# Exploring antibody swaps against a DUF2383 protein

The target is a DUF2383 domain-containing protein from Pseudomonadota.

Target sequence: MPEHNASADEEVLSDLAHKLVDQVALYGVAKDRARDPRVVDAIQRAKLARAELLQEISGKIWMQDMTAIDQGTKLGSAHKAFQRLRDMSDANDDAVIDEVERGEDYLRERVANAGHDVRLSAHTRNYLQTVVSRIERTLDEVRDLRKSL

Starting antibody Fv, numbered sequentially along each chain: VH: EVQLQESGPSLVKPSQTLSLTCSVTGDSKSILALSWIRKFPGNKLEYMGYIFLNGFTNYHPSLKSRISITRDTSKNQYYLQLNSVTTEDTATYYCARKGLDYWGQGTSVTVSS VL: DIVLTQSPATLSVTPGDSVSLSCRASQSIEDRLHWYQQKSHESPRLLIKYASELFSGIPSRFSGSGSGTDFTLSINSVETEDFGMYFCQQSFDPPVTFGGGTKLEIK

This is the structural model for those sequences.
């Protein structure tokens, strides 16, 4: 009868939480490599939005027995993005925007794909849909910013 | 296989700050968030709050003005600080993994002049 | 805040009896209800997670049922080591709250 379980909900939310920790840290580094005040401000807003999302998710995770291993995505990959930003000798607004867009797009794809897991409760699936929408709003902002530079 | 142990004073005077330590041994990487809970005389349990792996905290609203939960990742230790205690803070204090599946053994704290 | 109301406050039984303990939530918490046992001078012990999932190492005489607002912990054939306090706890919405407890005692 019931086919969803709390373990699946918590696996997905815990995986997302770990990715958001990396994302917030990455955006801190990215902000330090930006020069244009509009770019700095956009990155700061994105960073705060992901920190807020992380705090929200922390309240939804109850059990911490993660049996699913984060499979060390290619992007886990935040390590590679950190490397690219840290290897910059000078501020580079275009490269910084690229990293933010790449990070947000990756996160969106992961959350959207996770939302198709039939084991999830309806509550968690609906929540993930709202997360996708919030990430898409950030992507729109970043893409609009790029056009104005 | 994670093991939790509370430590700190057993007696604190009113208006002082209660400070407790939770030491983690074993599988410390399994802790996504660490909680503090207390049990009052009369068997009433109160969830005091937690600290999440990124340092974010969430506190019981009645304690928000006086509580601080912190951690030292290099020592695998978590700390509870409760300011301006009164006799109503007399309780057994526990740390536990947020899912409350692994608890420390508890430490009894009396607030008395 | 979500209030959890446990009943009865005290339940006196003879070993071998089967019993049910009630926990009622002030609003729907889906299956986010957990049950704990606490014996004198011990830490609480998780028995049932998510309303009905038996925690590892807990004897099968314990079972949980319910969803939404009404939850039951059942003990089939109470043993002498089962006497003590039983608490429910919700993890649906902050702040995390506990019920007031049911004392299971020997008749």
């Amino acid at each position: 009868m019931p086919e969803h379980n709390a373990s699946a909900d918590e696996e997905v939310l815990s995986d997302l939480a770990h990715k958001l920790v990396d994302q917030v840290a990455l955006y801190g580094v990215a902000k330090d490599r930006a020069r244009d005040p509009r770019v700095v401000d956009a990155i700061q807003r994105a960073k705060l939005a992901r920190a807020e999302l992380l705090q929200e998710i922390s309240g939804k995770i109850w059990m911490q027995d993660m049996t699913a291993i984060d499979q060390g995505t290619k992007l886990g990959s935040a390590h590679k993005a950190f490397q690219r930003l840290r290897d910059m000798s000078d501020a580079n607004d275009d490269a910084v925007i690229d990293e933010v867009e790449r990070g947000e797009d990756y996160l969106r794809e992961r959350v959207a794909n996770a939302g198709h897991d039939v084991r999830l409760s309806a509550h968690t699936r609906n929540y993930l849909q709202t997360v996708v929408s919030r990430i898409e709003r950030t992507l729109d902002e970043v893409r609009d910013l790029r056009k104005s530079l | 296989e994670v093991q939790l142990q509370e430590s700190g004073p057993s007696l604190v005077k009113p208006s002082q700050t209660l400070s407790l330590t939770c030491s983690v041994t074993g599988d410390s990487k399994s802790i996504l968030a660490l909680s503090w809970i207390r049990k009052f005389p009369g068997n009433k349990l109160e969830y005091m709050g937690y600290i999440f792996l990124n340092g974010f905290t969430n506190y019981h609203p009645s304690l928000k003005s006086r509580i601080s939960i912190t951690r030292d990742t290099s020592k695998n230790q978590y700390y509870l600080q409760l300011n301006s205690v009164t006799t109503e803070d007399t309780a057994t204090y526990y740390c536990a993994r947020k899912g409350l599946d692994y608890w420390g053994q508890g430490t009894s704290v009396t607030v008395s002049s | 805040d979500i209030v959890l109301t446990q009943s009865p406050a005290t339940l006196s039984v003879t070993p071998g009896d089967s019993v049910s303990l009630s926990c009622r939530a002030s609003q729907s918490i889906e299956d986010r209800l957990h049950w704990y046992q606490q014996k004198s001078h011990e830490s609480p012990r998780l028995l049932i997670k998510y309303a009905s999932e038996l925690f590892s190492g807990i004897p099968s005489r314990f079972s949980g049922s319910g969803s939404g607002t009404d939850f039951t912990l059942s003990i089939n054939s109470v043993e002498t080591e089962d006497f003590g306090m039983y608490f429910c706890q919700q993890s649906f919405d902050p702040p995390v709250t506990f019920g007031g407890g049911t004392k299971l005692e020997i008749k």

All structures and binding effects here come from computed models of the complex, not from measurements.

## Trial 1: heavy-chain L53Q

What happens when polar glutamine replaces leucine in CDR-H2?

Prediction: Computed binding stays about level. Heavy-chain L53 rests against target V21, while glutamine finds no lasting partner, suggesting that this hydrophobic contact contributes little. The starting design remains the reference, the best design so far and the basis for the next swap.

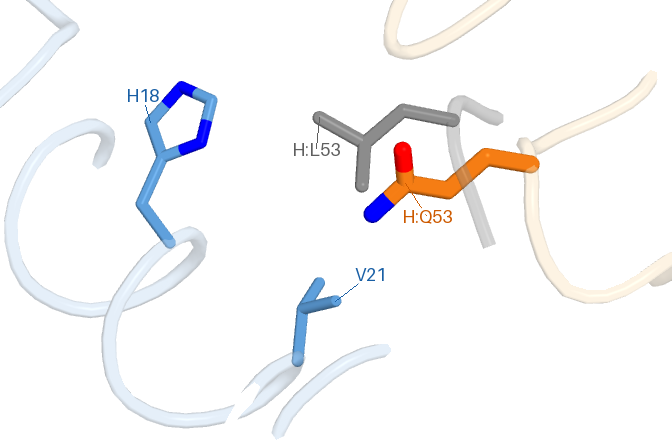
Heavy-chain L53Q near target H18 and V21, with the old side chain gray, the new one orange and target residues blue. Only one of the repeated predictions is pictured each time, with dashes for its possible hydrogen bonds; the text goes by what most predictions agree on, which may be fewer bonds.

## Trial 2: heavy-chain K98I

Can isoleucine stand in for lysine in CDR-H3?

Prediction: Computed binding goes down sharply, and the swap is dropped. Heavy-chain K98 hydrogen-bonds to the backbone of target S58 and I61 and lies against target W62. Isoleucine's side chain cannot donate those bonds, a likely cause, though the variant's placement is too uncertain to show new contacts.

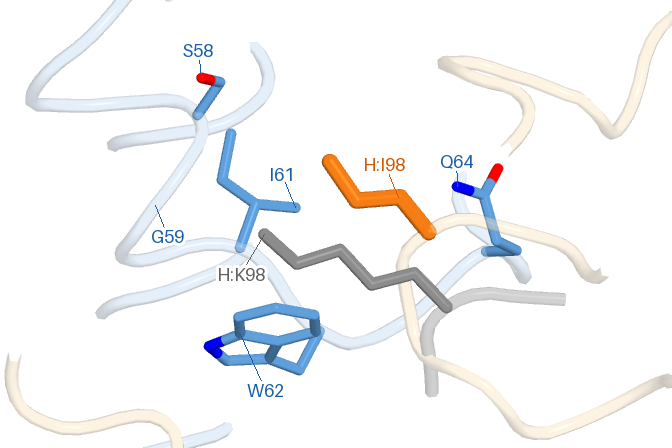
Heavy-chain K98I with target S58, G59, I61, W62 and Q64.

## Trial 3: light-chain V96Y

How does tyrosine fare in place of valine in CDR-L3?

Prediction: The swap is predicted to boost binding and joins the reference. Tyrosine keeps valine's contact with target W62 and adds a hydrogen bond to the backbone of target G59. Light-chain H34 also gains a hydrogen bond to target W62. The longer side chain seems to supply polar reach without sacrificing packing.

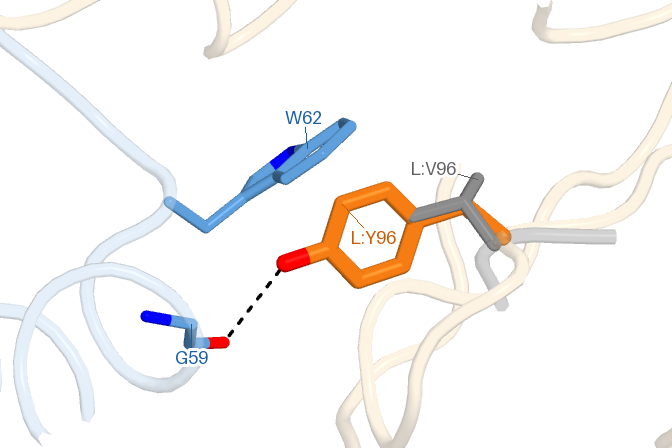
Light-chain V96Y beside target G59 and W62.

## Trial 4: heavy-chain S30G

What does removing a serine side chain from CDR-H1 do?

Prediction: Computed binding hardly moves, so the reference stands. Serine only grazes target Q64, whereas glycine hydrogen-bonds to it through the backbone. The heavy-chain T57 backbone gains a bond to target Q55, and light-chain F92 meets target H123. Possibly offsetting this, heavy-chain L32 loses target H18 and heavy-chain A33 loses its bond to target Q64.

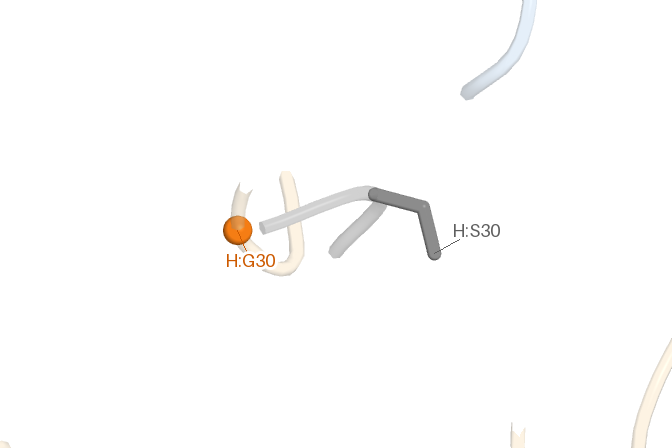
Heavy-chain S30G, with the old binder laid onto the new pose and no target residue close enough to draw.

## Trial 5: heavy-chain A33Q/F52N/L100R

What if each heavy-chain CDR trades a nonpolar residue for a polar or charged one?

Prediction: Computed binding goes down, and none of the swaps is kept. Heavy-chain F52 packs against target A17, L54, S58 and I61, while asparagine merely brushes target Q55 and S58. Heavy-chain Q33 lacks alanine's backbone bond to target Q64, and heavy-chain R100 exchanges leucine's packing against target W62 for a salt bridge to target D65.

The antibody also shifts, moving heavy-chain L53 from target V21 to target M66, T67 and A68. Lost hydrophobic packing may outweigh the new contacts, but no single swap can be blamed.

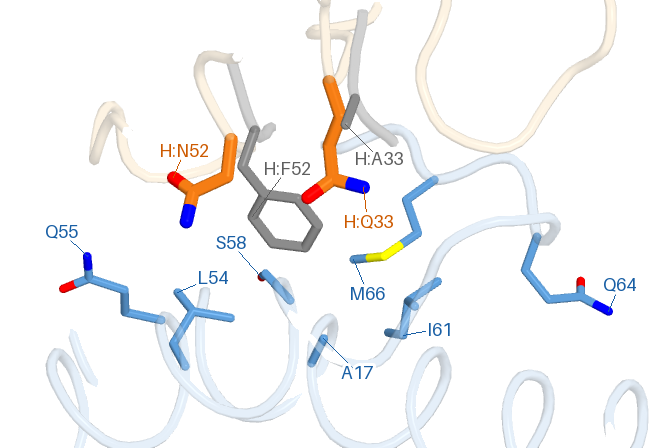
Heavy-chain A33Q/F52N with target A17, L54, Q55, S58, I61, Q64 and M66.

## Trial 6: heavy-chain F56I

How does branched isoleucine compare with an aromatic ring in CDR-H2?

Prediction: Computed binding goes up substantially, making this the reference. Phenylalanine touches target A51, L54 and Q55, and isoleucine retains L54 and Q55. The heavy-chain T57 backbone bonds to target Q55 and light-chain F92 reaches target H123, while heavy-chain L32 and N54 lose target H18 and L54, respectively.

A smaller side chain may seat the loop better against this helix. However, the same new contacts appear in trial 4 without benefit, so they do not explain the size of the gain.

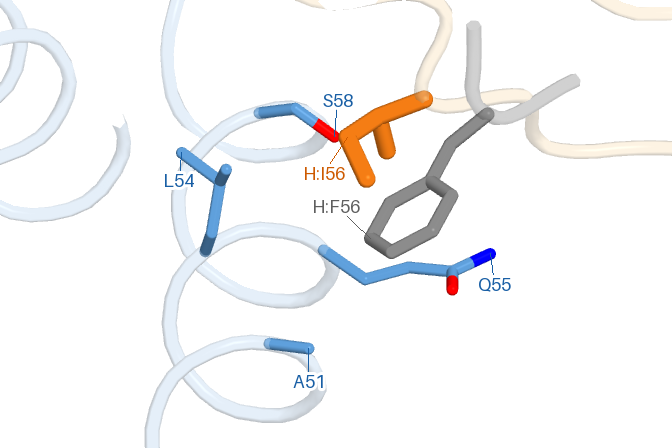
Heavy-chain F56I alongside target A51, L54, Q55 and S58.

## Trial 7: heavy-chain A33T/L34W/L53F

What comes of enlarging two side chains in CDR-H1 and one in CDR-H2?

Prediction: Together they are predicted to boost binding, and all three enter the reference. Heavy-chain F53 keeps leucine's contacts with target H18 and V21 and extends to target loop residues M66 and T67. Heavy-chain T33 skims target M66 and lacks alanine's backbone bond to target Q64. Heavy-chain position 34 has no stable target contact before or after.

Nearby, heavy-chain I31 gains target D65, heavy-chain L32 loses target Q64, and heavy-chain F52 trades target I61 for M66. A ring spanning helix and loop is a plausible benefit, but the three swaps' contributions cannot be separated.

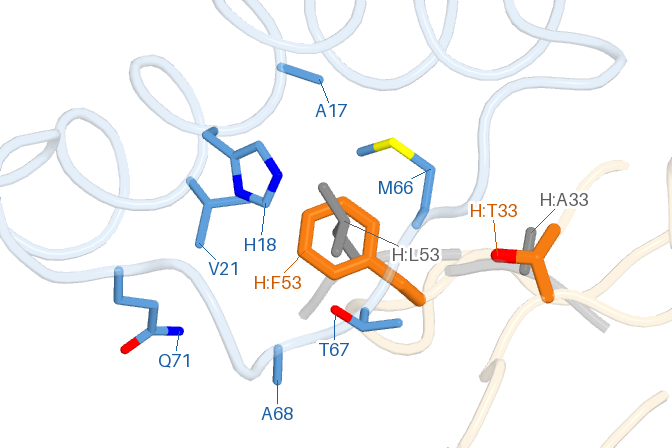
Heavy-chain A33T/L53F with target A17, H18, V21, M66, T67, A68 and Q71.

## Trial 8: light-chain Y96A

What happens when the CDR-L3 tyrosine shrinks to alanine?

Prediction: The swap is predicted to diminish binding, so tyrosine stays. Alanine still touches target W62 but loses the packing and hydrogen bond at target G59. Light-chain P94 also parts from target G59, and light-chain H34 loses its bond to target W62. As in trial 3, reaching that glycine appears useful.

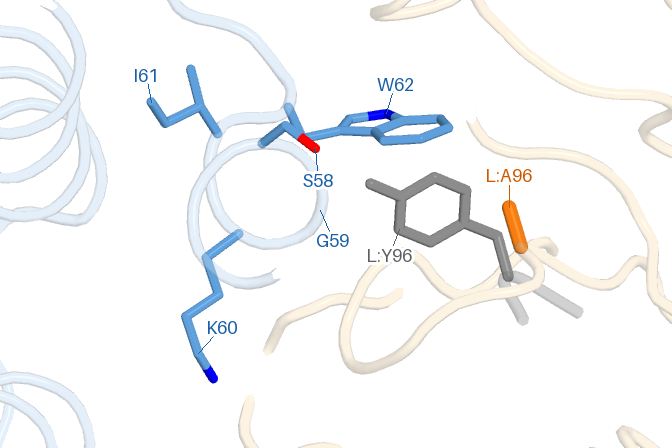
Light-chain Y96A near target S58, G59, K60, I61 and W62.

## Trial 9: light-chain S91N

Does asparagine in place of serine matter in CDR-L3?

Prediction: Computed binding is essentially unchanged, and the reference keeps serine. Both residues sit against target W62, suggesting room for either small polar side chain. Surrounding contacts shuffle to little net effect: the heavy-chain G99 backbone gains a bond to target W62, for example, while light-chain P94 loses target G59.

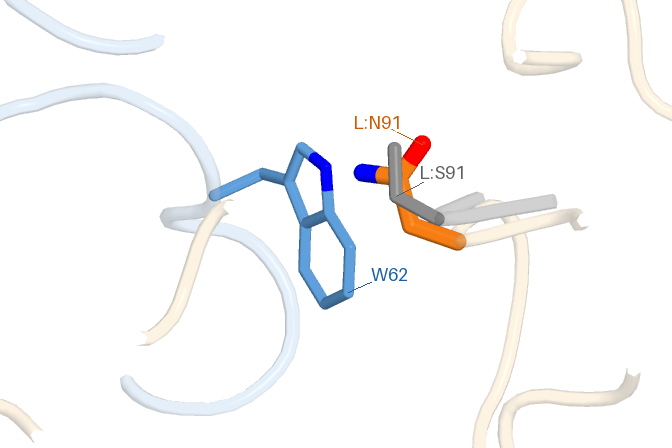
Light-chain S91N beside target W62.

## Trial 10: heavy-chain K98S

Can small, polar serine fill the CDR-H3 lysine's role?

Prediction: Computed binding goes down steeply, so lysine is retained. Serine loses the bonds to the backbone of target S58 and I61 and scarcely reaches target W62. Polarity alone seems insufficient. Lysine's length and positive charge probably suit the carbonyls exposed where this target helix ends.

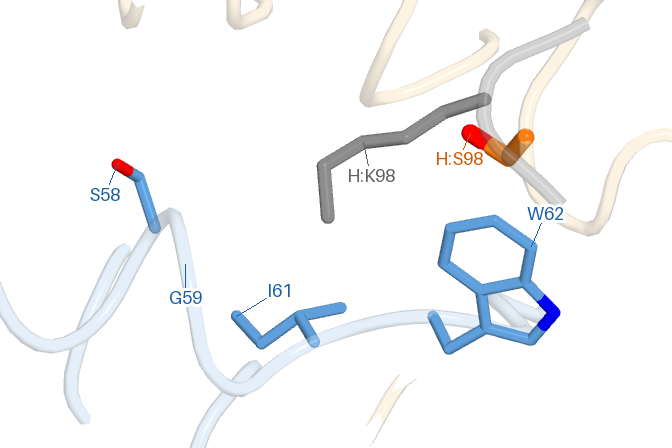
Heavy-chain K98S with target S58, G59, I61 and W62.

## Trial 11: heavy-chain K29I/K98G and light-chain Y96A

What follows from replacing lysines in CDR-H1 and CDR-H3 along with the CDR-L3 tyrosine?

Prediction: The combination is predicted to diminish binding greatly and is set aside. It removes the side chains that form heavy-chain K29's salt bridge to target D65, heavy-chain K98's bonds to target S58 and I61, and light-chain Y96's bond to target G59. No reliable arrangement of the complex emerges. Earlier trials implicate the latter two positions, but the effect of heavy-chain K29I alone is unknown.

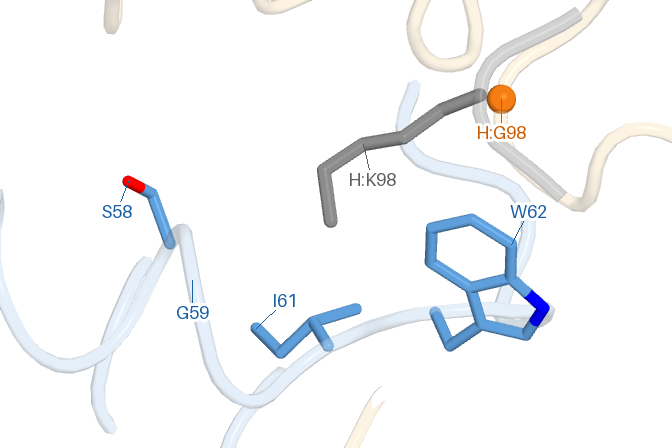
Heavy-chain K98G, with the variant laid onto the earlier design's pose, near target S58, G59, I61 and W62.

## Trial 12: heavy-chain Y50L

How does leucine do in place of tyrosine in CDR-H2?

Prediction: Computed binding goes down by a wide margin, leaving the reference unchanged. Heavy-chain Y50 packs against target S58 and G59, hydrogen-bonding to both backbones and to the serine side chain. Leucine makes no consistent target contact, presumably because it lacks both the reach and the hydroxyl.

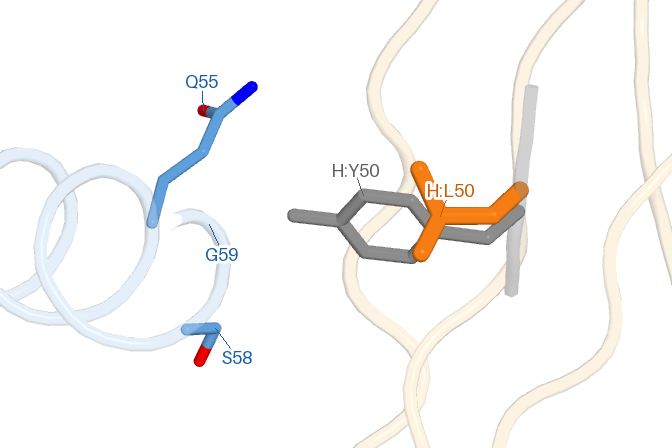
Heavy-chain Y50L near target Q55, S58 and G59.

## Trial 13: heavy-chain F52Y

What does adding a hydroxyl to this CDR-H2 ring do?

Prediction: It is predicted to diminish binding, and phenylalanine stays. Both rings contact target S58 and M66, though heavy-chain I31 loses target D65. The hydroxyl gains no hydrogen bond to the target and may be costly to bury, but the contacts offer no clear explanation.

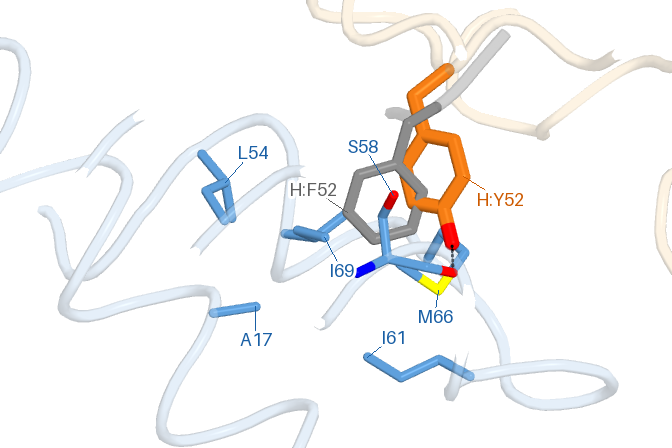
Heavy-chain F52Y among target A17, L54, S58, I61, M66 and I69.

## Trial 14: heavy-chain G99D

What if aspartate replaces glycine in CDR-H3?

Prediction: Computed binding goes down severely, so glycine is kept. Heavy-chain G99 lightly touches target W62 and M63, and the variant cannot be placed with confidence. A charged side chain may crowd these nonpolar neighbors, or the loop may need glycine's flexibility.

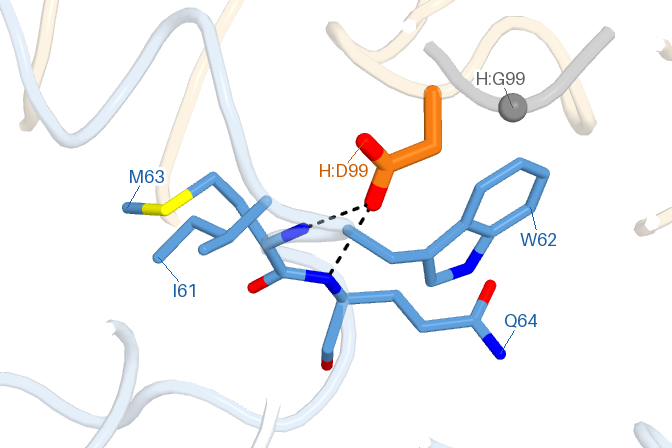
Heavy-chain G99D with target I61, W62, M63 and Q64.

## The final design: heavy-chain A33T/L34W/L53F/F56I and light-chain V96Y

The best design is the reference from trial 7. Its computed binding is far above that of the starting antibody, and its interface is predicted with confidence.

Final sequence: VH: EVQLQESGPSLVKPSQTLSLTCSVTGDSKSILTWSWIRKFPGNKLEYMGYIFFNGITNYHPSLKSRISITRDTSKNQYYLQLNSVTTEDTATYYCARKGLDYWGQGTSVTVSS VL: DIVLTQSPATLSVTPGDSVSLSCRASQSIEDRLHWYQQKSHESPRLLIKYASELFSGIPSRFSGSGSGTDFTLSINSVETEDFGMYFCQQSFDPPYTFGGGTKLEIK

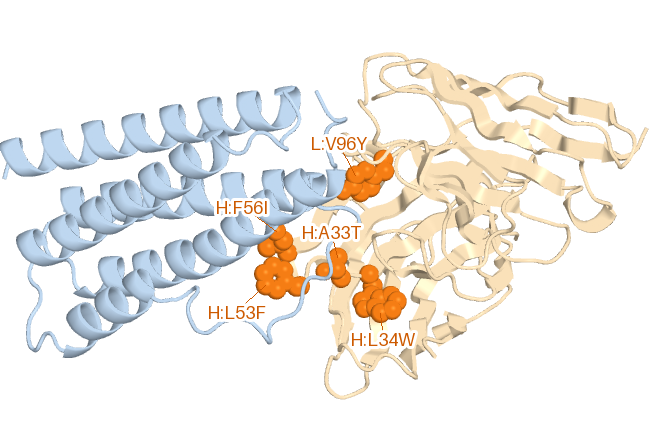
The whole final complex, with the target pale blue, the binder pale orange and side chains that differ from the start as orange spheres.

## What this target wants from a binder

The predictions favor hydrogen bonds to the target backbone from S58 to I61, supplied by long side chains: heavy-chain K98, heavy-chain Y50 and light-chain Y96. Next door, target W62 is surrounded by heavy-chain Y47, K98 and L100 and light-chain H34, Q89, S91 and Y96.

In CDR-H2, they favor nonpolar residues of particular shapes: heavy-chain I56 against target L54 and Q55, and heavy-chain F52 against target S58 and M66. Heavy-chain F53, spanning target V21 and M66, is supported only in combination with heavy-chain T33 and W34. Modelled salt bridges to target D9, K60 and D65 round out the interface, though none is tested alone.

The predictions argue against shortening the side chains that bond to the target backbone, putting aspartate at heavy-chain position 99, adding a hydroxyl to heavy-chain F52, or making heavy-chain positions 33, 52 and 100 polar all at once.